Mutations in a Minibinder Against a DUF3830 Family Protein: Questions and Answers

The target is a DUF3830 family protein from Bacteria.

Target sequence: MSVTRRKIKLTYVNTGESVIAEMLDDEAPNVCKHIWENLPIEGKTIHGMYSGAEVFVMLDNPQPMPAENMAQLPLPGELLFFYDGSSGVAGAKKPVAELVLVYGRGVVLRAHEGVPTHCSLFARIPGDWKYDWVDFAKACRRSRWEGPQVLRVERAD

Starting minibinder sequence: MSEPQRIHAVLAENLKIIAEEYAGDLTEEQKEVVARAQEAAAKLKDKADEHAEKIKAAHDLAYQVYEGLARGRDVSLEKLEKVLSLLQ

Modelled complex:
């Protein structure tokens, strides 16, 4: 018997770096369903300035989700869903939702001005960011130092 | 292109995004400070290598403002004034 997880492909569309991530459907079923049903997602990456090696893409039409598989200390390669209503702990003036990608060690998820937060861990990139997807990790880092990168996330077979 | 030149280009682009795409989120005082920061950054375009450290510091602060605006946050006048101060 084999267990197969649904796959998504993440691609930096202008430069071509890509990875395959596995959906954590058992751990975050409603978040995974929501993301899957809204693929493809394409947007500019924004680098987190308080969390470490973190980039995110703003999601159109923000929707709250149940708290599923919540993490504050994610590992490299993990993808998370963030939501803040206009009166939430992050202090946004309007609802926001983010697809969060962790591309290096030592991340502590933080919201506005460094306030600690939690996000729903819904997918992961297998392998080691320093060896198996180093070019993709470098592309994530470019968001801070070389301008916005355009990331596309789509279903993979 | 050198690293300071690249960072300067990103700083200039982010200041433009703040000034133009997020104009509706800025007070008149904040708009004035952003405009002055854009002028100060423009004066450094051909001198980026000589001003690498202050360009990097200004970039980090301007990026924090950009990140906050993207997340629907109020803009700190203090941060904007610091960006300007670093570029002057």
């Amino acid at each position: 018997m084999s267990v197969t997880r649904r796959k998504i492909k993440l691609t930096y569309v202008n430069t071509g770096e890509s990875v395959i991530a596995e959906m954590l459907d058992d751990e975050a079923p409603n978040v995974c369903k929501h993301i899957w049903e809204n693929l493809p997602i394409e947007g500019k990456t924004i680098h987190g300035m308080y969390s470490g090696a973190e980039v995110f893409v703003m999601l159109d039409n923000p929707q709250p989700m149940p708290a599923e598989n919540m993490a504050q200390l994610p590992l490299p390669g993990e993808l998370l869903f963030f939501y803040d209503g206009s009166s939430g702990v992050a202090g946004a003036k309007k609802p926001v939702a983010e697809l969060v990608l962790v591309y290096g060690r030592g991340v502590v998820l933080r919201a506005h001005e460094g306030v600690p937060t939690h996000c729903s861990l819904f997918a992961r990139i297998p392998g080691d960011w320093k060896y198996d997807w180093v070019d993709f990790a470098k592309a994530c880092r470019r968001s801070r130092w070389e301008g916005p990168q355009v990331l596309r996330v789509e279903r993979a077979d | 292109m050198s690293e300071p030149q690249r960072i300067h280009a990103v700083l200039a682009e982010n200041l433009k995004i703040i000034a133009e795409e997020y104009a509706g989120d800025l007070t008149e005082e904040q708009k004035e400070v952003v405009a002055r920061a854009q002028e100060a950054a423009a004066k450094l375009k051909d001198k980026a290598d000589e001003h690498a450290e202050k360009i990097k510091a200004a970039h980090d602060l301007a990026y924090q403002v950009y990140e906050g605006l993207a997340r629907g946050r109020d803009v700190s006048l203090e941060k904007l004034e610091k960006v300007l101060s670093l570029l002057q």

Both the structures and the binding effects described here are computed, the effects by scoring interfaces that a model generated, and nothing has been measured.

Q: What does the mutation R6T do, replacing the arginine at position 6 in the binder's first helix with threonine?

A: The predicted effect is strongly negative, so the starting design remains the current lead. Arg6 only grazes the target's Trp145 and Glu146, which sit in a helix. With Thr6 the model finds no dependable placement for the binder, so there are no new contacts to read. Such a light touch doesn't explain so large a loss.

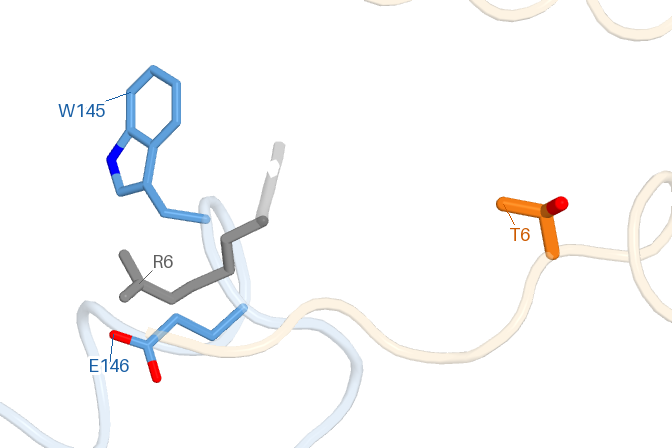
Close-up of R6T laid onto the earlier design's pose, with the old side chain in gray, the new one in orange, and the target's Trp145 and Glu146 in blue. Dashes in these pictures mark polar contacts in a single prediction; the description keeps to bonds found in a majority of the models.

Q: How does the mutant E67V compare, with valine in place of glutamate in the binder's third helix?

A: The modelled interface deteriorates, and E67V is not kept. Glu67 lies against the target's Ile46, Gly48, Met49, Tyr50 and Phe56, and its side chain hydrogen-bonds to the backbone of Met49. Val67 touches only Ile46 and Met49. Valine is smaller and can't form a side-chain hydrogen bond, which probably accounts for the loss.

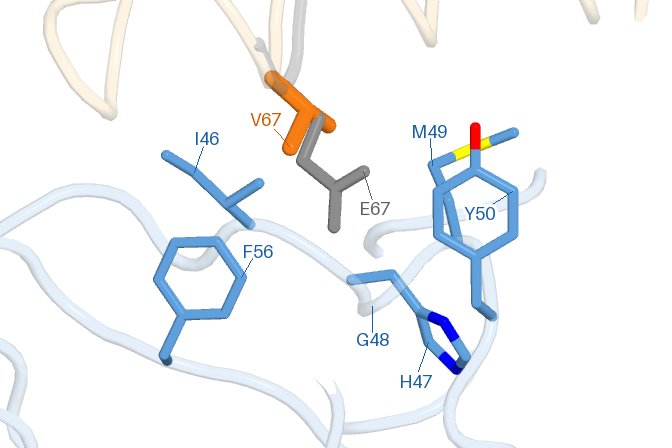
Close-up of E67V with the target's Ile46, His47, Gly48, Met49, Tyr50 and Phe56.

Q: What follows from Y63K, a lysine for the tyrosine at position 63 in the same helix?

A: Predicted affinity decreases sharply, and the current lead is unchanged. Tyr63 rests against the target's Ile46, His47, Met49 and Arg144, and its side chain hydrogen-bonds to the backbones of His47 and Ser143. With Lys63, no trustworthy pose emerges. Lysine has no aromatic ring and brings a positive charge close to Arg144, also positive, so both may contribute.

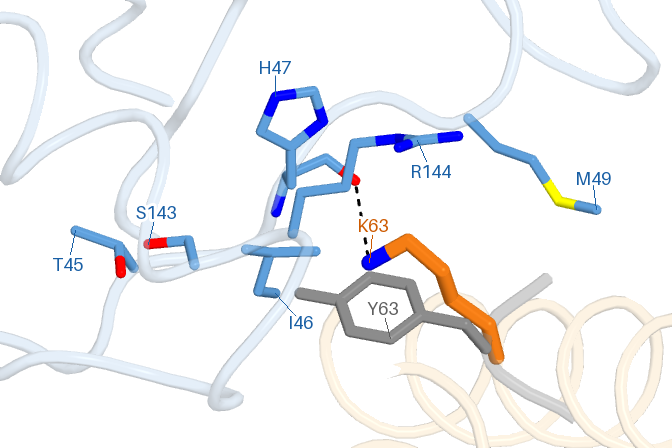
Close-up of Y63K with the target's Thr45, Ile46, His47, Met49, Ser143 and Arg144.

Q: And R6I, which puts isoleucine at position 6 of the first helix?

A: Predicted affinity is essentially unchanged, so the mutation is not carried forward. Arg6 merely brushes Trp145 and Glu146 on the target, whereas Ile6 settles against Glu146. Since isoleucine is uncharged, the arginine's charge does not seem to be needed here. That also means lost charge can't be what makes R6T fail.

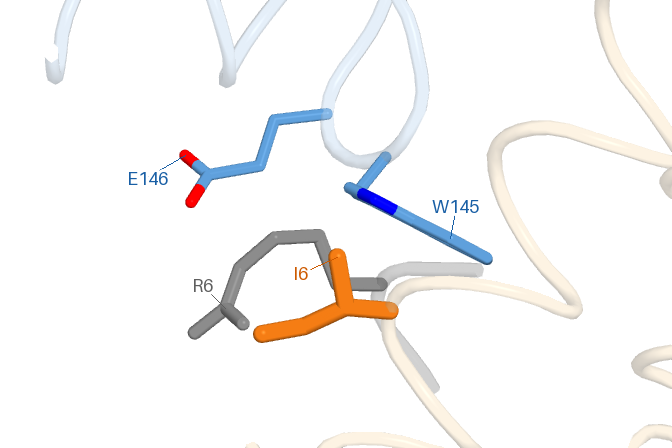
Close-up of R6I with the target's Trp145 and Glu146.

Q: What does E67R do, exchanging the negative side chain at position 67 for a positive one?

A: The predicted effect is negative, and the current lead keeps Glu67. Arg67 still touches the target's Ile46, Met49 and Phe56, but not Gly48 or Tyr50. Its side chain hydrogen-bonds to the backbone of His47 instead of Met49. Elsewhere, the binder's Lys79 loses its salt bridge with the target's Glu113. A long polar side chain is evidently not enough, and the lost contacts are a likely reason.

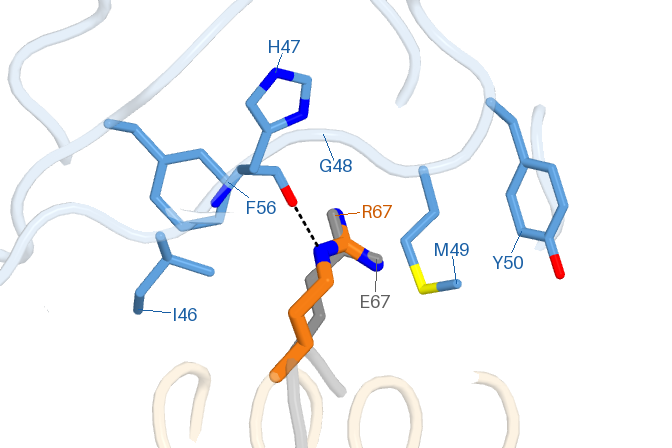
Close-up of E67R with the target's Ile46, His47, Gly48, Met49, Tyr50 and Phe56.

Q: How does R6Y fare, with tyrosine at position 6?

A: The modelled interface deteriorates severely, and the mutation is dropped. Arg6 has only its faint contact with the target's Trp145 and Glu146 to lose, yet the model can't place the Tyr6 binder with any confidence. Position 6 thus tolerates isoleucine but neither threonine nor tyrosine. The contacts don't say why.

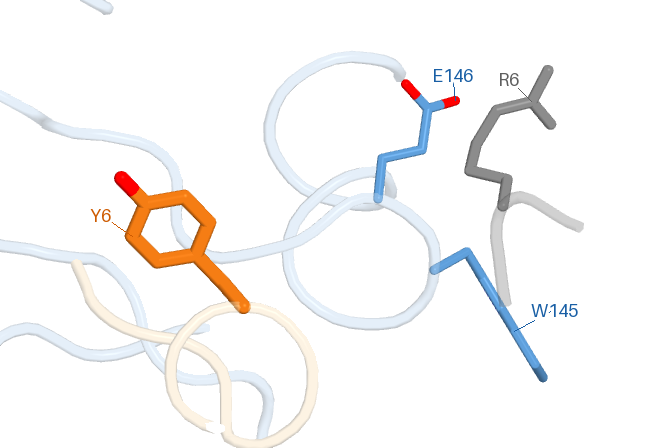
Close-up of R6Y laid onto the earlier design's pose, with the target's Trp145 and Glu146.

Q: What does Y66F change, removing only the hydroxyl from the tyrosine at position 66 in the third helix?

A: The predicted effect is neutral, and the current lead stays as it is. Tyr66 lies against the target's Ile46, and Phe66 does the same. The hydroxyl makes no listed contact, so it is probably dispensable. The aromatic ring, present in both versions, offers a nonpolar surface that suits isoleucine.

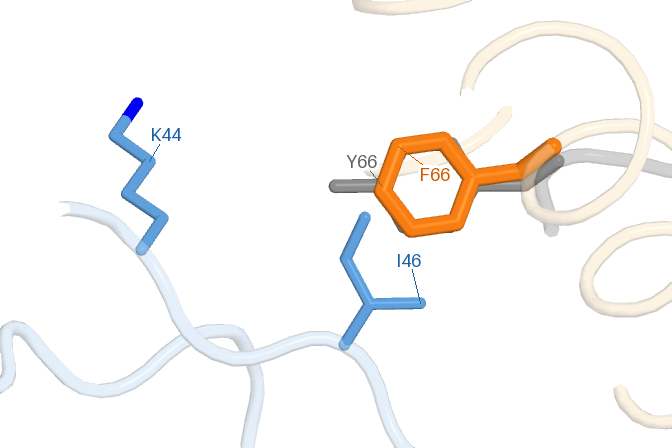
Close-up of Y66F with the target's Lys44 and Ile46.

Q: What happens in E67F, where position 67 receives a large aromatic side chain?

A: Predicted affinity decreases, so Glu67 is retained. Phe67 covers the target's Gly48, Met49 and Phe56 but no longer reaches Ile46 or Tyr50, and the hydrogen bond to the backbone of Met49 is gone. The salt bridge between the binder's Lys79 and the target's Glu113 disappears as well. Phenylalanine has the size but no polar group, which probably counts against it here.

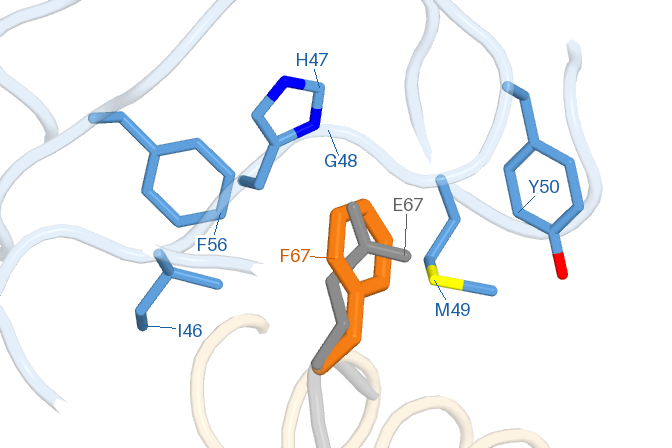
Close-up of E67F with the target's Ile46, His47, Gly48, Met49, Tyr50 and Phe56.

Q: How much does R71G matter, stripping the side chain from position 71 near the end of the third helix?

A: Hardly at all: the modelled interface scores about the same, and the current lead keeps its arginine. Arg71 lies on the target's Phe56 and forms a salt bridge with Glu98, both on strands. Gly71 merely skims Met58 and Val96. Nearby, the binder's Ala70 takes over the contact with Ile46 that Tyr66 gives up. The salt bridge therefore seems to add little to predicted binding.

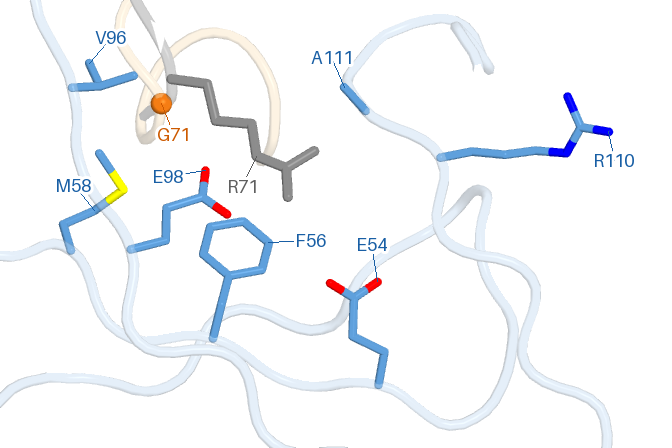
Close-up of R71G with the target's Glu54, Phe56, Met58, Val96, Glu98, Arg110 and Ala111.

Q: What does Y63F reveal, taking away just the hydroxyl at position 63?

A: The predicted effect is negative, though less so than for Y63K, and the mutation isn't adopted. Phe63 still lies against the target's His47, Met49 and Arg144, but it loses Ile46 and both hydrogen bonds, to the backbones of His47 and Ser143. Phenylalanine keeps the ring without the polar group, so the hydroxyl likely matters here, unlike at position 66.

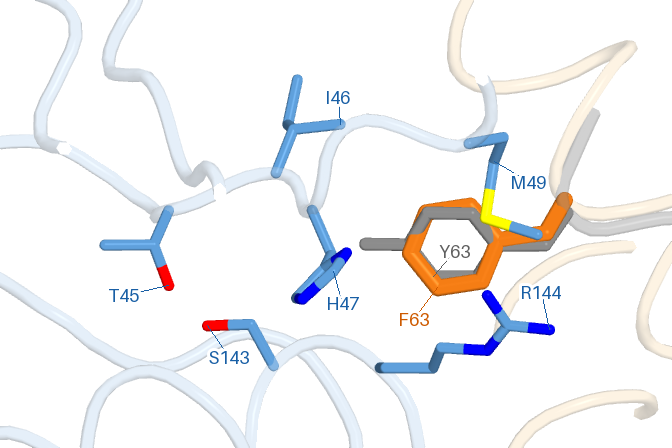
Close-up of Y63F with the target's Thr45, Ile46, His47, Met49, Ser143 and Arg144.

Q: What is the result of R71W, tryptophan in place of arginine?

A: Predicted affinity decreases sharply, leaving the current lead in place. Arg71's contacts with the target's Phe56 and Glu98 can't be compared with new ones, because Trp71 yields no reliable pose. Glycine also lacks the salt bridge and is tolerated, so losing it is unlikely to be the main cause. Tryptophan's bulk is a more plausible one.

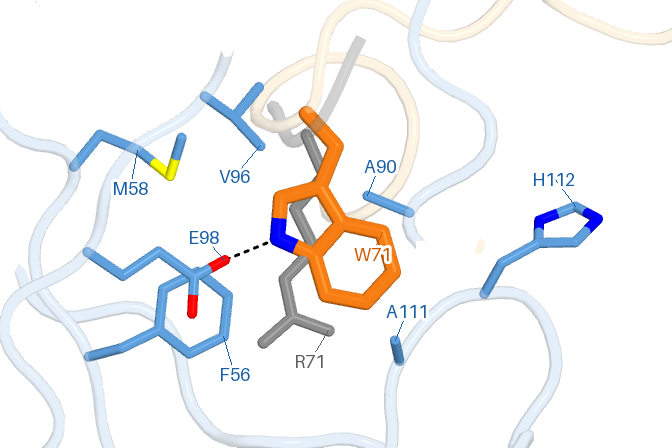
Close-up of R71W with the target's Phe56, Met58, Ala90, Val96, Glu98, Ala111 and His112.

Q: What does Q64G do, removing the glutamine side chain at position 64 in the third helix?

A: The modelled interface deteriorates, and Gln64 stays. It lies against the target's Met49, which Gly64 scarcely reaches. The neighbouring Glu67 also loses its contact with Tyr50. With no side chain, glycine can't cover this part of the loop, which may explain the drop.

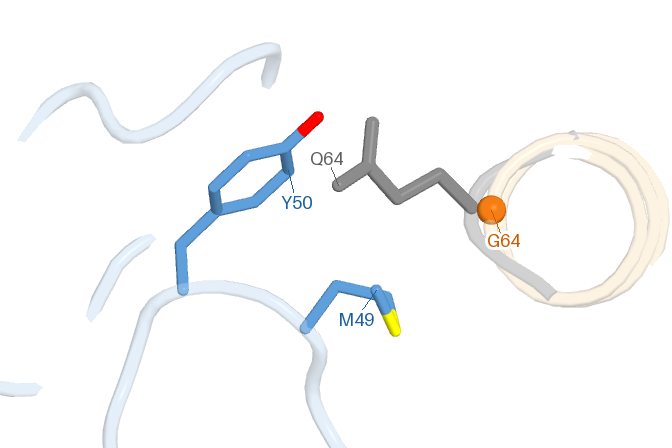
Close-up of Q64G with the target's Met49 and Tyr50.

Q: Does E67D, which keeps the negative charge at position 67 on a shorter side chain, behave like the original?

A: No, the predicted effect is strongly negative, and the current lead holds. Glu67 touches the target from Ile46 to Phe56 and hydrogen-bonds to the backbone of Met49, but with Asp67 the model reaches no convincing pose. The charge is the same, so it can't be sufficient by itself. The shorter reach is the likely problem.

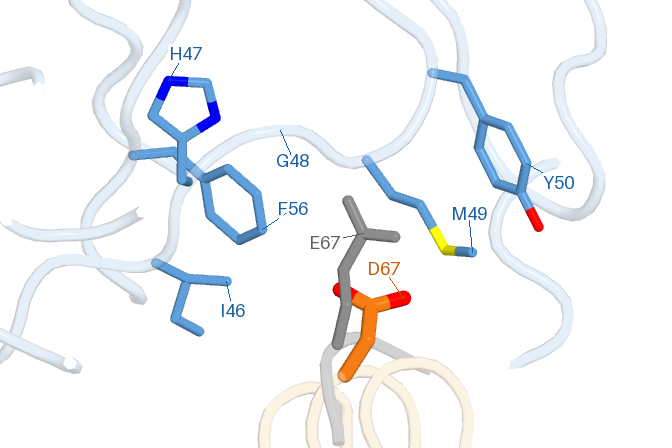
Close-up of E67D with the target's Ile46, His47, Gly48, Met49, Tyr50 and Phe56.

Q: What does R73N bring, asparagine for arginine in the loop after the third helix?

A: The modelled interface improves, and R73N becomes the current lead. Arg73 touches the target's Ala90, Gly91 and His112, with hydrogen bonds to the backbone of Ala90 and to His112. Asn73 keeps the His112 bond and contact, and bonds to the backbone of Gly91 instead. Elsewhere, His59 gains contact with Arg144 and Gln64 a hydrogen bond to Tyr50, while Val10, Tyr63 and Glu67 each lose a contact. A smaller, uncharged polar side chain appears to suit this spot, though the mixed changes don't settle why.

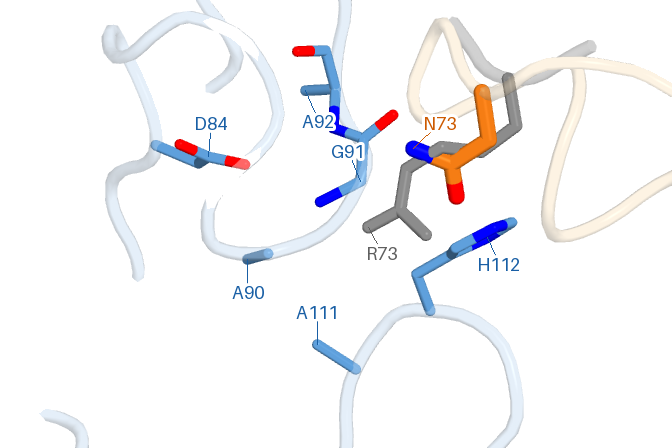
Close-up of R73N with the target's Asp84, Ala90, Gly91, Ala92, Ala111 and His112.

Q: On this new lead, what does R71E do, reversing the charge at position 71?

A: Predicted affinity falls steeply, so the lead with Asn73 stands. Arg71 lies on the target's Phe56 and pairs with the negative Glu98. Glu71 gives no pose worth trusting. Two negative side chains would be expected to repel, which fits with neutral glycine being tolerated here.

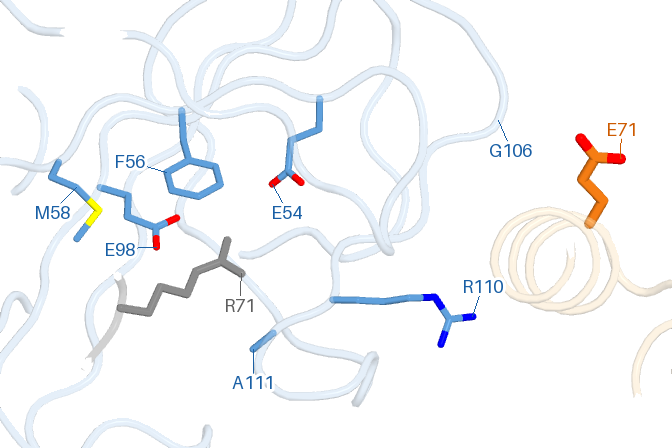
Close-up of R71E laid onto the earlier design's pose, with the target's Glu54, Phe56, Met58, Glu98, Gly106, Arg110 and Ala111.

Q: What is the effect of G72Q, which gives the loop glycine beside Asn73 a side chain?

A: The predicted effect is positive, and G72Q joins R73N in the current lead. Gly72 contributes a backbone-to-backbone hydrogen bond with the target's Lys93. Gln72 preserves it and adds side-chain contact with Lys94 and Val96, and Tyr63 again touches Arg144. The added surface, which glycine can't offer, is the likely benefit.

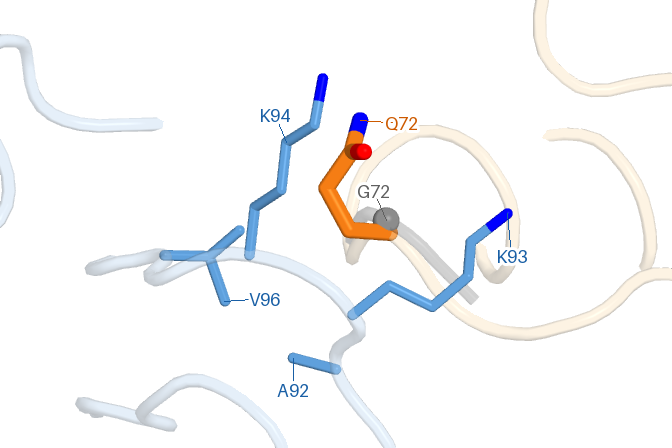
Close-up of G72Q with the target's Ala92, Lys93, Lys94 and Val96.

Q: What does E13R do, switching a negative side chain in the first helix to a positive one?

A: The modelled interface deteriorates, and the mutation is not kept. Glu13 has no steady contact with the target, whereas Arg13 reaches Glu146 and Gly147. Arg6 and Val10 gain contact with Trp145, and Ile17 with Pro148. In exchange, Val10 leaves Glu146, Lys56 leaves Trp145, and His59 loses its hydrogen bond to the backbone of Arg144. More contacts don't mean better predicted binding, and the contacts alone don't settle why.

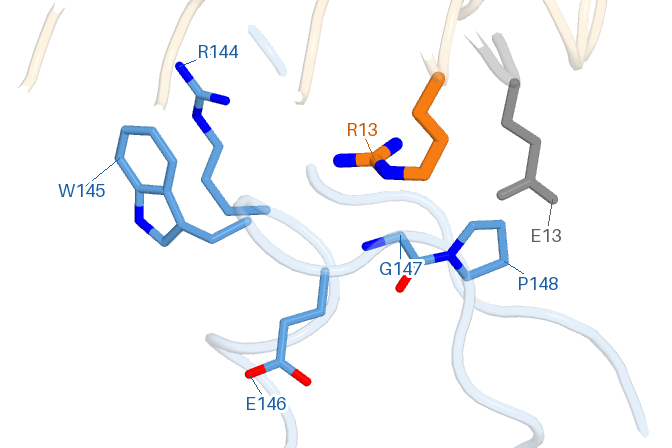
Close-up of E13R with the target's Arg144, Trp145, Glu146, Gly147 and Pro148.

Q: Which design is the overall best?

A: It is the starting design plus R73N+G72Q, with a large predicted improvement over the start.

Final sequence: MSEPQRIHAVLAENLKIIAEEYAGDLTEEQKEVVARAQEAAAKLKDKADEHAEKIKAAHDLAYQVYEGLARQNDVSLEKLEKVLSLLQ

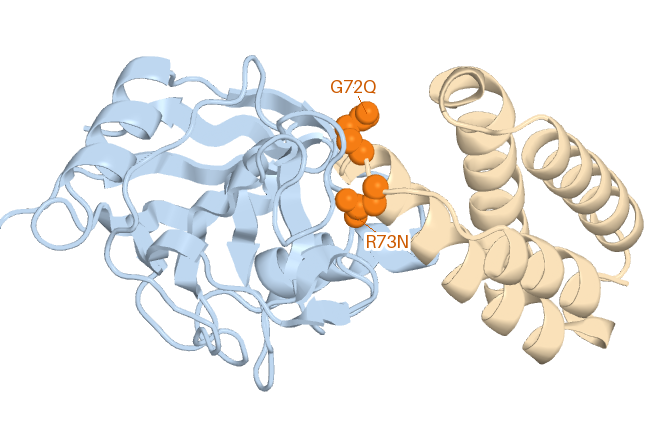
The whole final complex, with the target in pale blue, the binder in pale orange, and the side chains that differ from the start as orange spheres.

Q: What does this target want from a binder?

A: The predictions favor a third helix laid along the target's loop from Ile46 to Tyr50. Position 63 wants tyrosine, ring and hydroxyl together. Position 67 wants glutamate, as shorter, nonpolar and positive replacements all do worse. Position 64 needs a side chain, with glutamine the only one seen to work, and position 66 accepts either tyrosine or phenylalanine against Ile46. At position 71, arginine or glycine will do, but tryptophan and a negative charge facing Glu98 are best avoided. In the following loop, glutamine at 72 and asparagine at 73 are favored near Lys94, Val96 and His112. On the first helix, position 6 accepts arginine or isoleucine but not threonine or tyrosine, for reasons that remain unclear, and arginine at 13 is best avoided.